Student: The target is the ribonuclease P protein component from Pseudomonadota: MTFSRDHRLLTPADYKAVFDGTTCKASAPLILLLARVNTLSQPRLGLVIAKKHVRRAVDRNRIKRIARESFRHHQDLLGNLDIVILARKGLGDLDNAQLHALYQDMWRRLARSASKRARSLNSGPPSSNA

The starting minibinder is: QNEFEKYLSAFKTLAKALKEDGNKIELSDLEILVDFLFSKDSKKRERYKKKLLEALEKFLKELQ

The predicted pose of the binder on its target:
């Protein structure tokens, strides 16, 4: 699995659509996730990491790399969500293991919310997937 | 102007949705998102961003 253009939010309009139509959310002291159901057959990821929240470029790049790696490994769980990660102050202080654990927890919270909504709206033959 | 109102509406909707779920959204979160969306700004867009953030700050205070 790769982090290709098809798995990325590319334009300001892509990001605005998530903000305008957020249906799933997860918030923790160091990170905020916003998501909306998309019309694609796969999830997409965008990251917003401001210098004033994560001062050093090496930490911003590390945060992005681990997010994309974790996202790649959780695509089945994430279904058709367009997801924006917003880094809060202090996220860069987490080590790699802490970042992986945080992302996994946040994906699971998003997927649970999206799965509940999908089951309540769609009681037909589709199984446990979207 | 039309663009301004669309972004203002989108961010107001986001702030309300987050508050309803017991999440906190701060002006600093919104500032980061606004700066991200307008990162290739001219001086005209910078004044526009400032007005947008001022409106959002007022709105967040009203949500309190």
């Amino acid at each position: 699995m790769t982090f290709s253009r098809d798995h990325r939010l590319l334009t300001p309009a892509d990001y605005k659509a998530v903000f305008d139509g957020t249906t799933c959310k997860a918030s923790a002291p160091l990170i905020l996730l916003l998501a909306r159901v998309n019309t694609l057959s796969q999830p997409r990821l965008g990251l917003v990491i401001a210098k004033k929240h994560v001062r050093r470029a090496v930490d911003r790049n590390r945060i992005k790399r681990i997010a994309r790696e974790s996202f790649r490994h959780h695509q089945d769980l994430l279904g058709n969500l367009d997801i924006v990660i917003l880094a809060r102050k202090g996220l860069g202080d987490l080590d790699n293991a802490q970042l992986h654990a945080l992302y996994q927890d946040m994906w699971r919270r998003l997927a649970r919310s999206a799965s509940k909504r999908a089951r309540s709206l769609n009681s037909g033959p589709p199984s446990s997937n979207a | 102007q039309n663009e301004f109102e669309k972004y203002l509406s989108a961010f107001k909707t986001l702030a309300k949705a987050l508050k309803e779920d017991g999440n906190k959204i701060e002006l600093s979160d919104l500032e980061i998102l606004v700066d991200f969306l307008f990162s290739k700004d001219s001086k005209k867009r910078e004044r526009y961003k400032k007005k947008l953030l001022e409106a959002l700050e007022k709105f967040l205070k009203e949500l309190q």

Structures and binding outcomes here are all computed, not measured.

The binder's loop residue Lys24 makes a backbone hydrogen bond to target Arg88, and Phe36, in its second helix, rests against target Tyr15 and Val48. Should K24E with F36V be avoided?

Tutor: Here, yes; predicted binding drops. No reliable complex emerges, so neither replacement can be singled out. The starting sequence remains the working design.

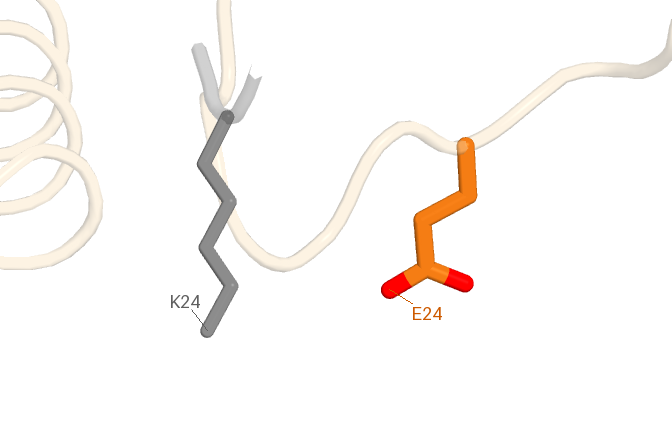
K24E on the earlier design's pose, with the old side chain gray and the new orange; target residues, blue in close-ups, are too distant to appear. Here and below, any dashes link polar atoms that lie close in one sampled model; some don't hold up in repeat predictions, and the text doesn't count them.

Student: In the binder's first helix, Tyr7 touches target Lys16 and Phe11 touches target Phe19. Gain, loss or no change from Y7Q with F11N?

Tutor: A predicted loss, with the binder's placement uncertain. Small polar amides probably cover this surface less well than aromatic rings.

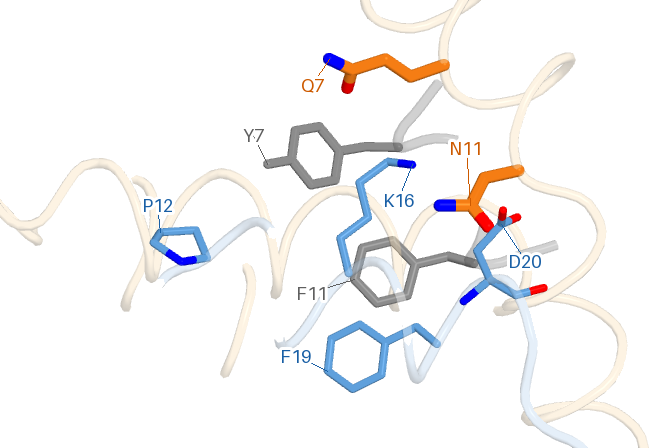
Y7Q and F11N on the earlier pose, with target Pro12, Lys16, Phe19 and Asp20.

Student: In the second helix, Glu31 forms a salt bridge with target Lys52, while Leu33 meets target Phe19, Val48 and Leu86. Would you keep or drop E31N with L33F?

Tutor: Drop it; modelled binding suffers and no clear pose forms. Asparagine gives up the charge, and a rigid ring may crowd the hydrophobic patch.

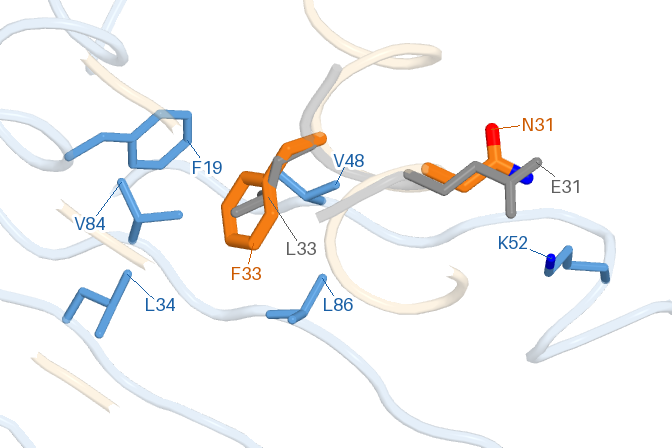
L33F and E31N near target Phe19, Leu34, Val48, Lys52 and Leu86.

Student: Binder Tyr7 touches target Lys16; second-helix Asp29 lies against target Leu86 and pairs with target Arg88. Would Y7M with D29W raise or lower binding?

Tutor: Lower it, the prediction says, leaving the docking unresolved. One possible cause is that bulky, neutral tryptophan cannot replace the salt bridge.

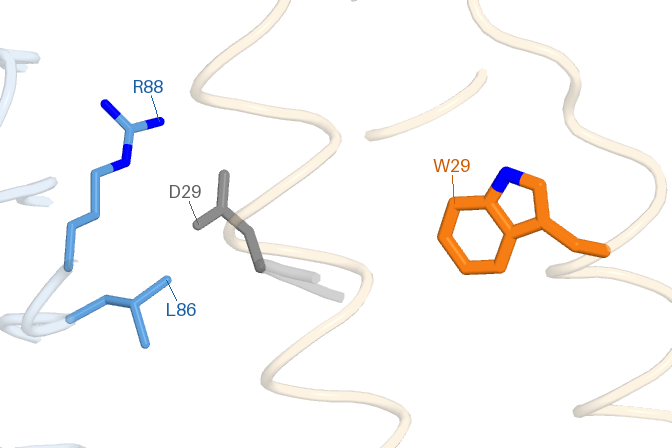
D29W on the earlier pose, with target Leu86 and Arg88.

Student: Return to binder Tyr7 and Phe11, against target Lys16 and Phe19. Sort Y7H with F11Y: stronger binder, weaker binder or no change?

Tutor: Weaker, as modelled, without a dependable pose. Both stay aromatic, but their added polarity may suit this surface poorly.

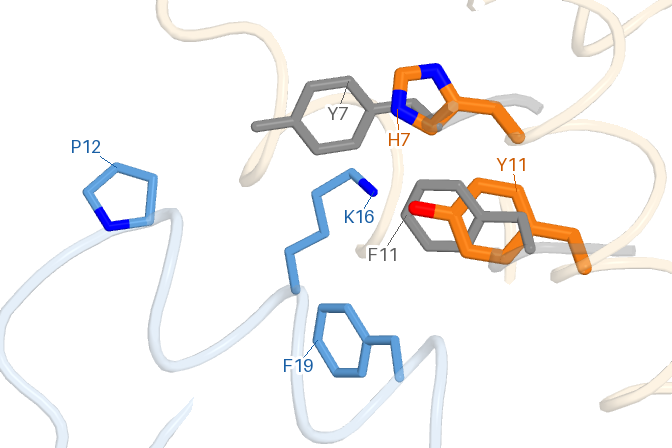
Y7H and F11Y with target Pro12, Lys16 and Phe19.

Student: First-helix Leu18 packs against target Lys25, Leu32 and Leu34, and loop Asn23 against target Ser27. Should L18M with N23R be avoided?

Tutor: Not necessarily; it's about neutral in the prediction. Met18 retains target Lys25 and Leu32, Arg23 only grazes Ser27, and binder Lys24 loses its bond to Arg88. Methionine may preserve enough hydrophobic cover, but the working design stays unchanged.

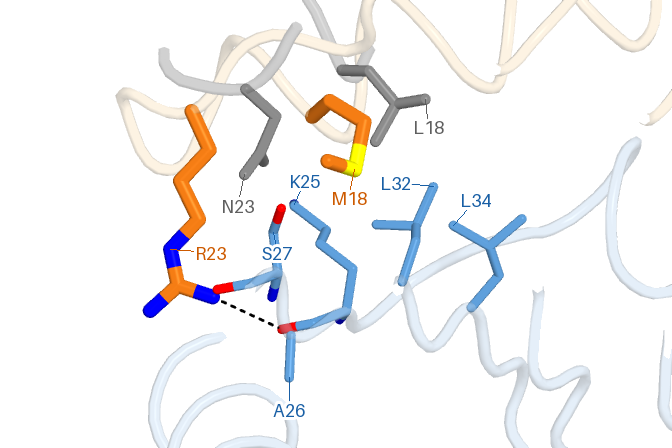
L18M and N23R beside target Lys25, Ala26, Ser27, Leu32 and Leu34.

Student: Glu57, in the binder's third helix, has no lasting target contact. Gain, loss or no change from E57D?

Tutor: Essentially no predicted change. Aspartate keeps the charge and likewise stays off the target, presumably explaining the tie. It isn't carried forward.

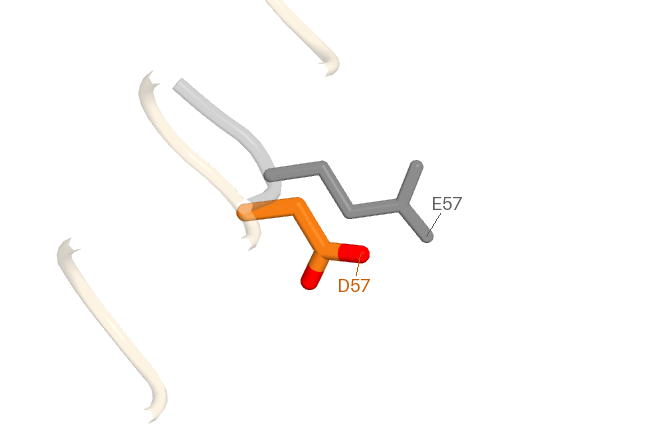
E57D, with no target residue near enough to draw.

Student: Binder Leu18 meets target Lys25, Leu32 and Leu34; Asp29 meets Leu86 and Arg88; and second-helix Ile32 meets Ala50, Lys52, His53 and Leu86. Keep or drop L18I, D29Q and I32F together?

Tutor: Drop them; computed binding suffers, and the binder finds no settled position. The lost charge or either reshaped hydrophobic side chain could be responsible.

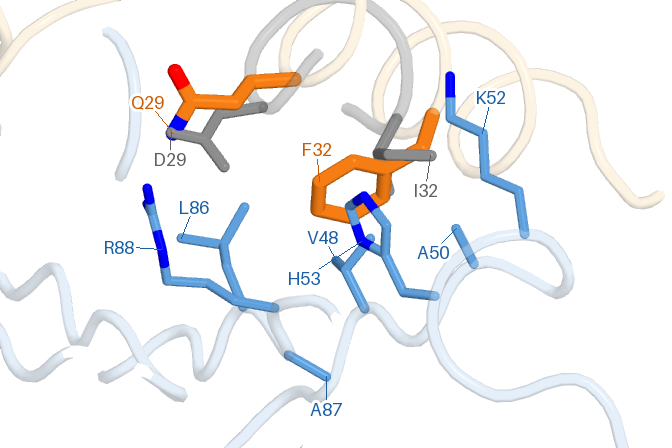
I32F and D29Q among target Val48, Ala50, Lys52, His53, Leu86 and Arg88.

Student: First-helix Asp21 makes a salt bridge with target Lys25, and second-helix Leu37 covers target Pro12 and Phe19. Would D21S with L37G raise or lower predicted binding?

Tutor: Lower it, most likely; no convincing complex forms. Serine lacks the charge, while glycine removes the packing and may loosen the helix.

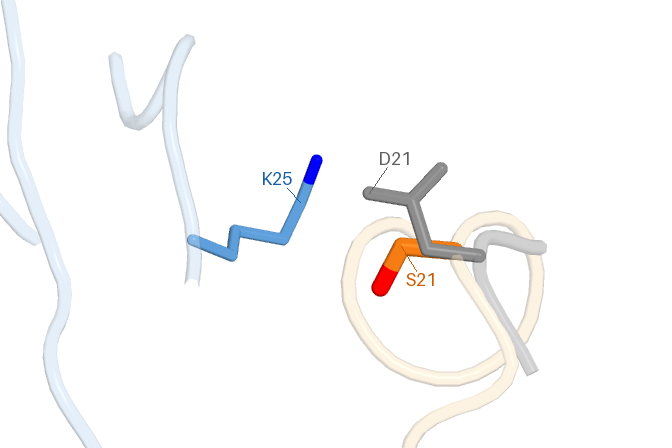
D21S on the earlier pose, with target Lys25.

Student: Take binder Leu18 alone, against target Lys25, Leu32 and Leu34. Is L18Q stronger, weaker or unchanged?

Tutor: A weaker predicted binder, with no trustworthy pose. Since similarly sized methionine was tolerated, the likely trouble is putting a polar amide against the target's leucines.

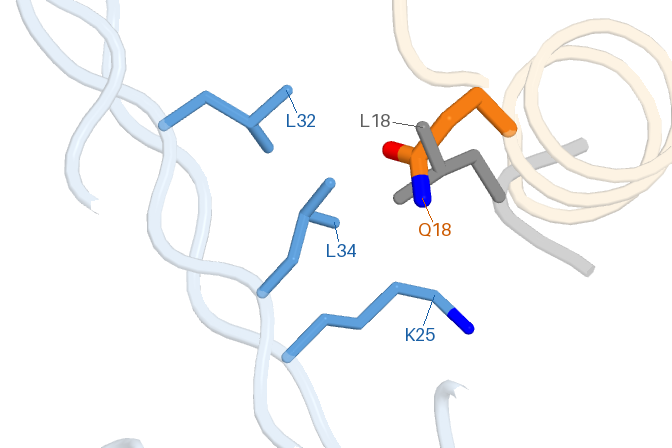
L18Q facing target Lys25, Leu32 and Leu34.

Student: Binder Phe11 touches target Phe19, first-helix Leu14 touches Thr22 and Leu34, and Asn23 touches Ser27. Should the combination of F11K, L14M and N23S be avoided?

Tutor: Yes, expected binding falls and the arrangement becomes uncertain. A charge beside target Phe19 is a plausible culprit, though it isn't isolated.

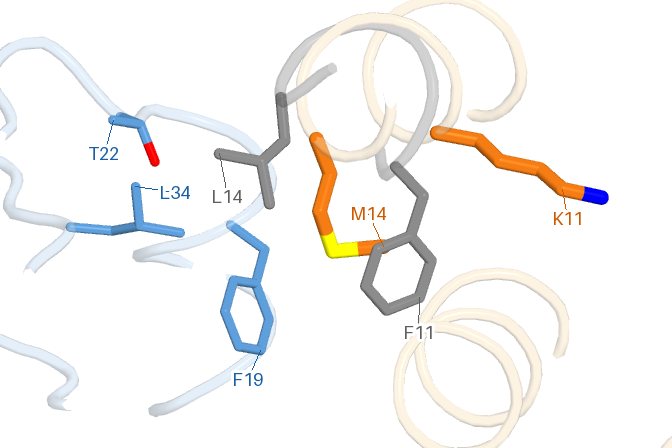
L14M and F11K with target Phe19, Thr22 and Leu34.

Student: Binder Tyr7 contacts target Lys16, Glu31 pairs with target Lys52, and second-helix Ser28 has no consistent partner. Gain, loss or no change from Y7F, S28A and E31D?

Tutor: A modelled loss, despite such conservative replacements. Shorter aspartate might reach Lys52 poorly, but without a reliable pose, contacts cannot explain it.

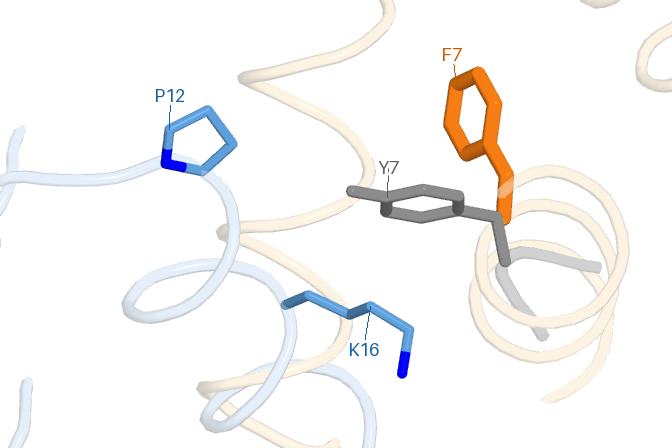
Y7F on the earlier pose, with target Pro12 and Lys16.

Student: First-helix Ala10 touches target Asp20, and binder Ile32 touches target Ala50, Lys52, His53 and Leu86. Keep or drop A10M with I32L?

Tutor: Keep it; predicted binding improves greatly, making this the working design. Met10 spans target Lys16, Phe19 and Asp20. Binder Leu32 meets Val48, Ala50 and Leu86, although binder Asp29 loses Leu86. Methionine's reach and leucine's different branching may both improve hydrophobic packing; their shares are unknown.

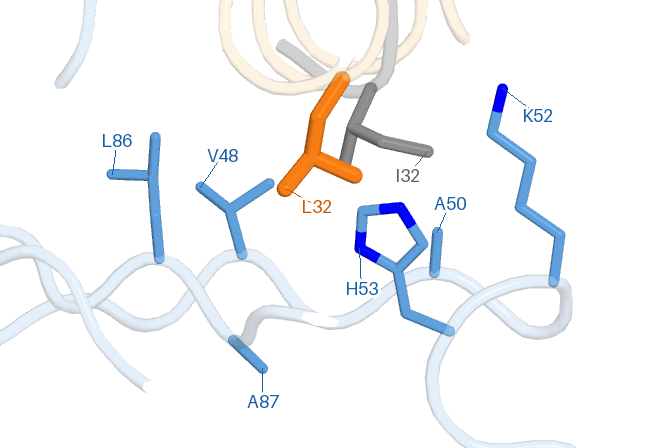
I32L with target Val48, Ala50, Lys52, His53, Leu86 and Ala87.

Student: Now first-helix Ala17 brushes target Lys25, Ser28 brushes His53, and Glu31 pairs with Lys52. Would A17E, S28G and E31A raise or lower binding?

Tutor: Lower it sharply, by prediction. Glu17 gains salt bridges to target Lys25 and Arg117, plus a backbone hydrogen bond to Lys25, but Gly28 and Ala31 make no stable contact. Losing the Lys52 pairing, or weakening the helix with glycine, may outweigh those additions.

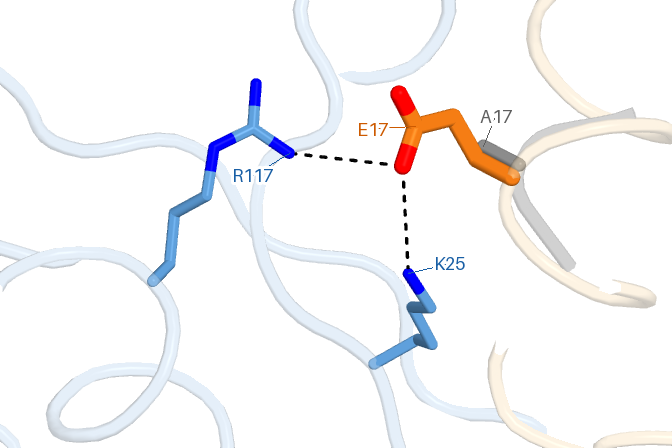
A17E with target Lys25 and Arg117.

Student: Binder Phe36 rests on target Tyr15 and Val48. Sort F36V alone: stronger, weaker or no change?

Tutor: A stronger predicted binder, and the new working design. Val36 keeps both partners and adds target Phe19. Binder Leu33 gains target Leu34 and Lys40 gains Pro12, while binder Leu32 loses Ala50 and Leu37 loses Phe19. The smaller side chain may let the helix settle better. Its earlier loss could reflect the accompanying K24E or the different background.

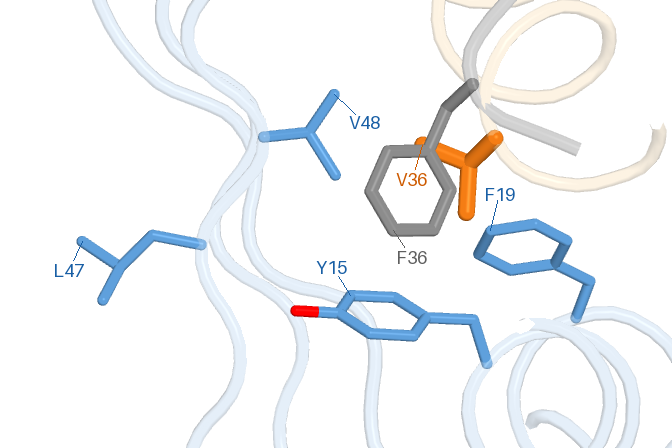
F36V beside target Tyr15, Phe19, Leu47 and Val48.

Student: Binder Asp29 now touches target Leu32 and still pairs with target Arg88. Should D29I be avoided?

Tutor: Yes, predicted binding drops steeply, and no credible pose remains. This lone replacement suggests the salt bridge matters, consistent with the losses in variants carrying tryptophan or glutamine here.

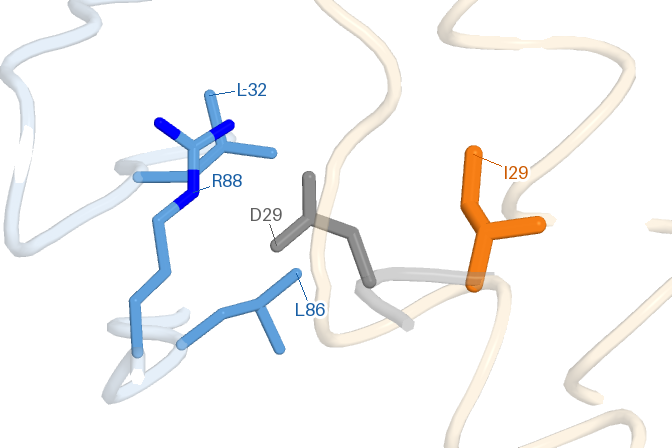
D29I on the earlier pose, with target Leu32, Leu86 and Arg88.

Student: Binder Leu32 contacts target Val48, His53 and Leu86; binder Leu33 contacts target Phe19, Leu34 and Leu86. Gain, loss or no change from L32M with L33M?

Tutor: A computed gain, so both join the working design. Met32 adds target Ala50 and Ala87, while Met33 keeps the same partners. Binder Tyr7, Leu14 and Leu37 pick up target Lys16, Phe19 and Tyr15, respectively. Flexible chains may mould to this surface better than branched ones or rings.

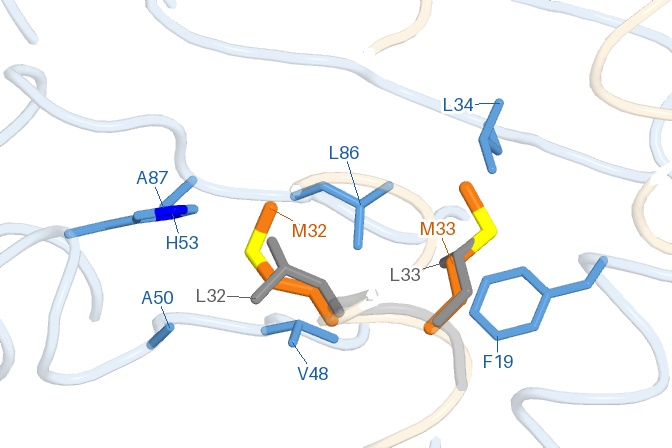
L32M and L33M among target Phe19, Leu34, Val48, Ala50, His53, Leu86 and Ala87.

Student: In the binder's loop, Asn23 touches target Ser27 and hydrogen-bonds to its backbone, Lys24 has a backbone bond to target Arg88, and Glu26 skims Arg88. Keep or drop N23E, K24E and E26R?

Tutor: Keep them; modelled binding improves. Glu23 retains the backbone bond and adds another hydrogen bond to target Ser27, packing against Ala26 and a salt bridge to Arg109. Glu24 makes backbone bonds to Ser27 and Arg88. Arg26 bonds to target Pro29's backbone and lies against Arg88 despite their like charges. The richer polar network probably helps, though no replacement earns individual credit.

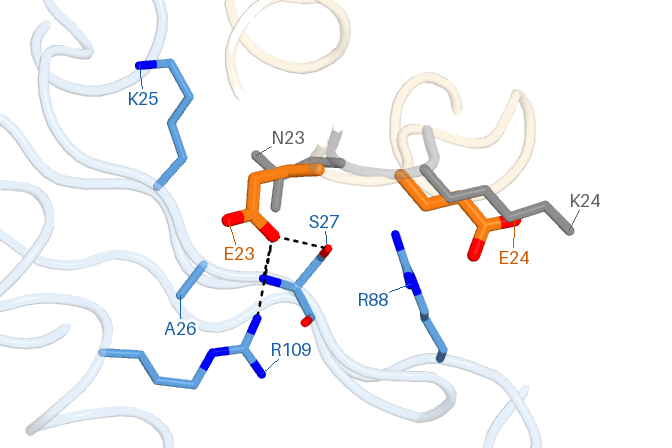
N23E and K24E with target Lys25, Ala26, Ser27, Arg88 and Arg109.

Student: Which design is best overall?

Tutor: That last variant, predicted to bind far better than the start, with a confidently modelled interface. It carries A10M, N23E, K24E, E26R, I32M, L33M and F36V: QNEFEKYLSMFKTLAKALKEDGEEIRLSDLEMMVDVLFSKDSKKRERYKKKLLEALEKFLKELQ

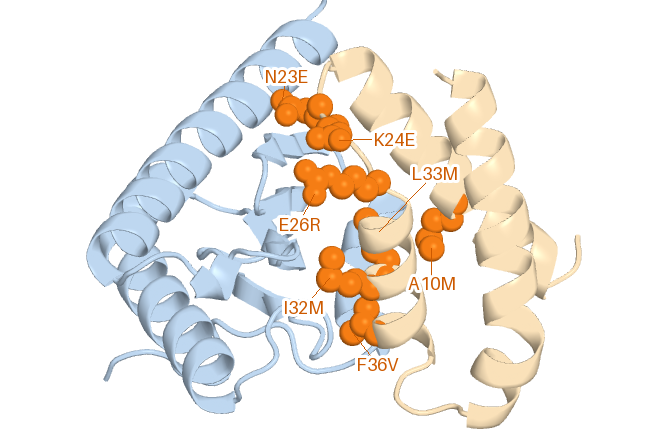
The final complex, target pale blue and binder pale orange, with side chains changed from the start as orange spheres.

Student: What does this target want from a binder?

Tutor: The predictions favor a nonpolar face with well-placed acids around it. Binder Met10, Leu14 and Leu18 cover target Phe19, Leu34 and their neighbors. Flexible Met32 and Met33, compact Val36 and Leu37 cover the patch around target Tyr15, Phe19, Val48 and Leu86.

Among the acids, binder Asp29 paired with target Arg88 has the clearest support. Asp21, Glu23 and Glu31 pair with target Lys25, Arg109 and Lys52, but were changed only in combinations. The binder's loop adds hydrogen bonds around target Ser27, Pro29 and Arg88.

The predictions argue against removing the charge at binder position 29, placing a polar residue at 18, or retaining the ring at 36. More tentatively, they disfavor rings at 32 and 33, polar residues at 11, and glycine in the second helix. Extra salt bridges alone do not ensure better predicted binding.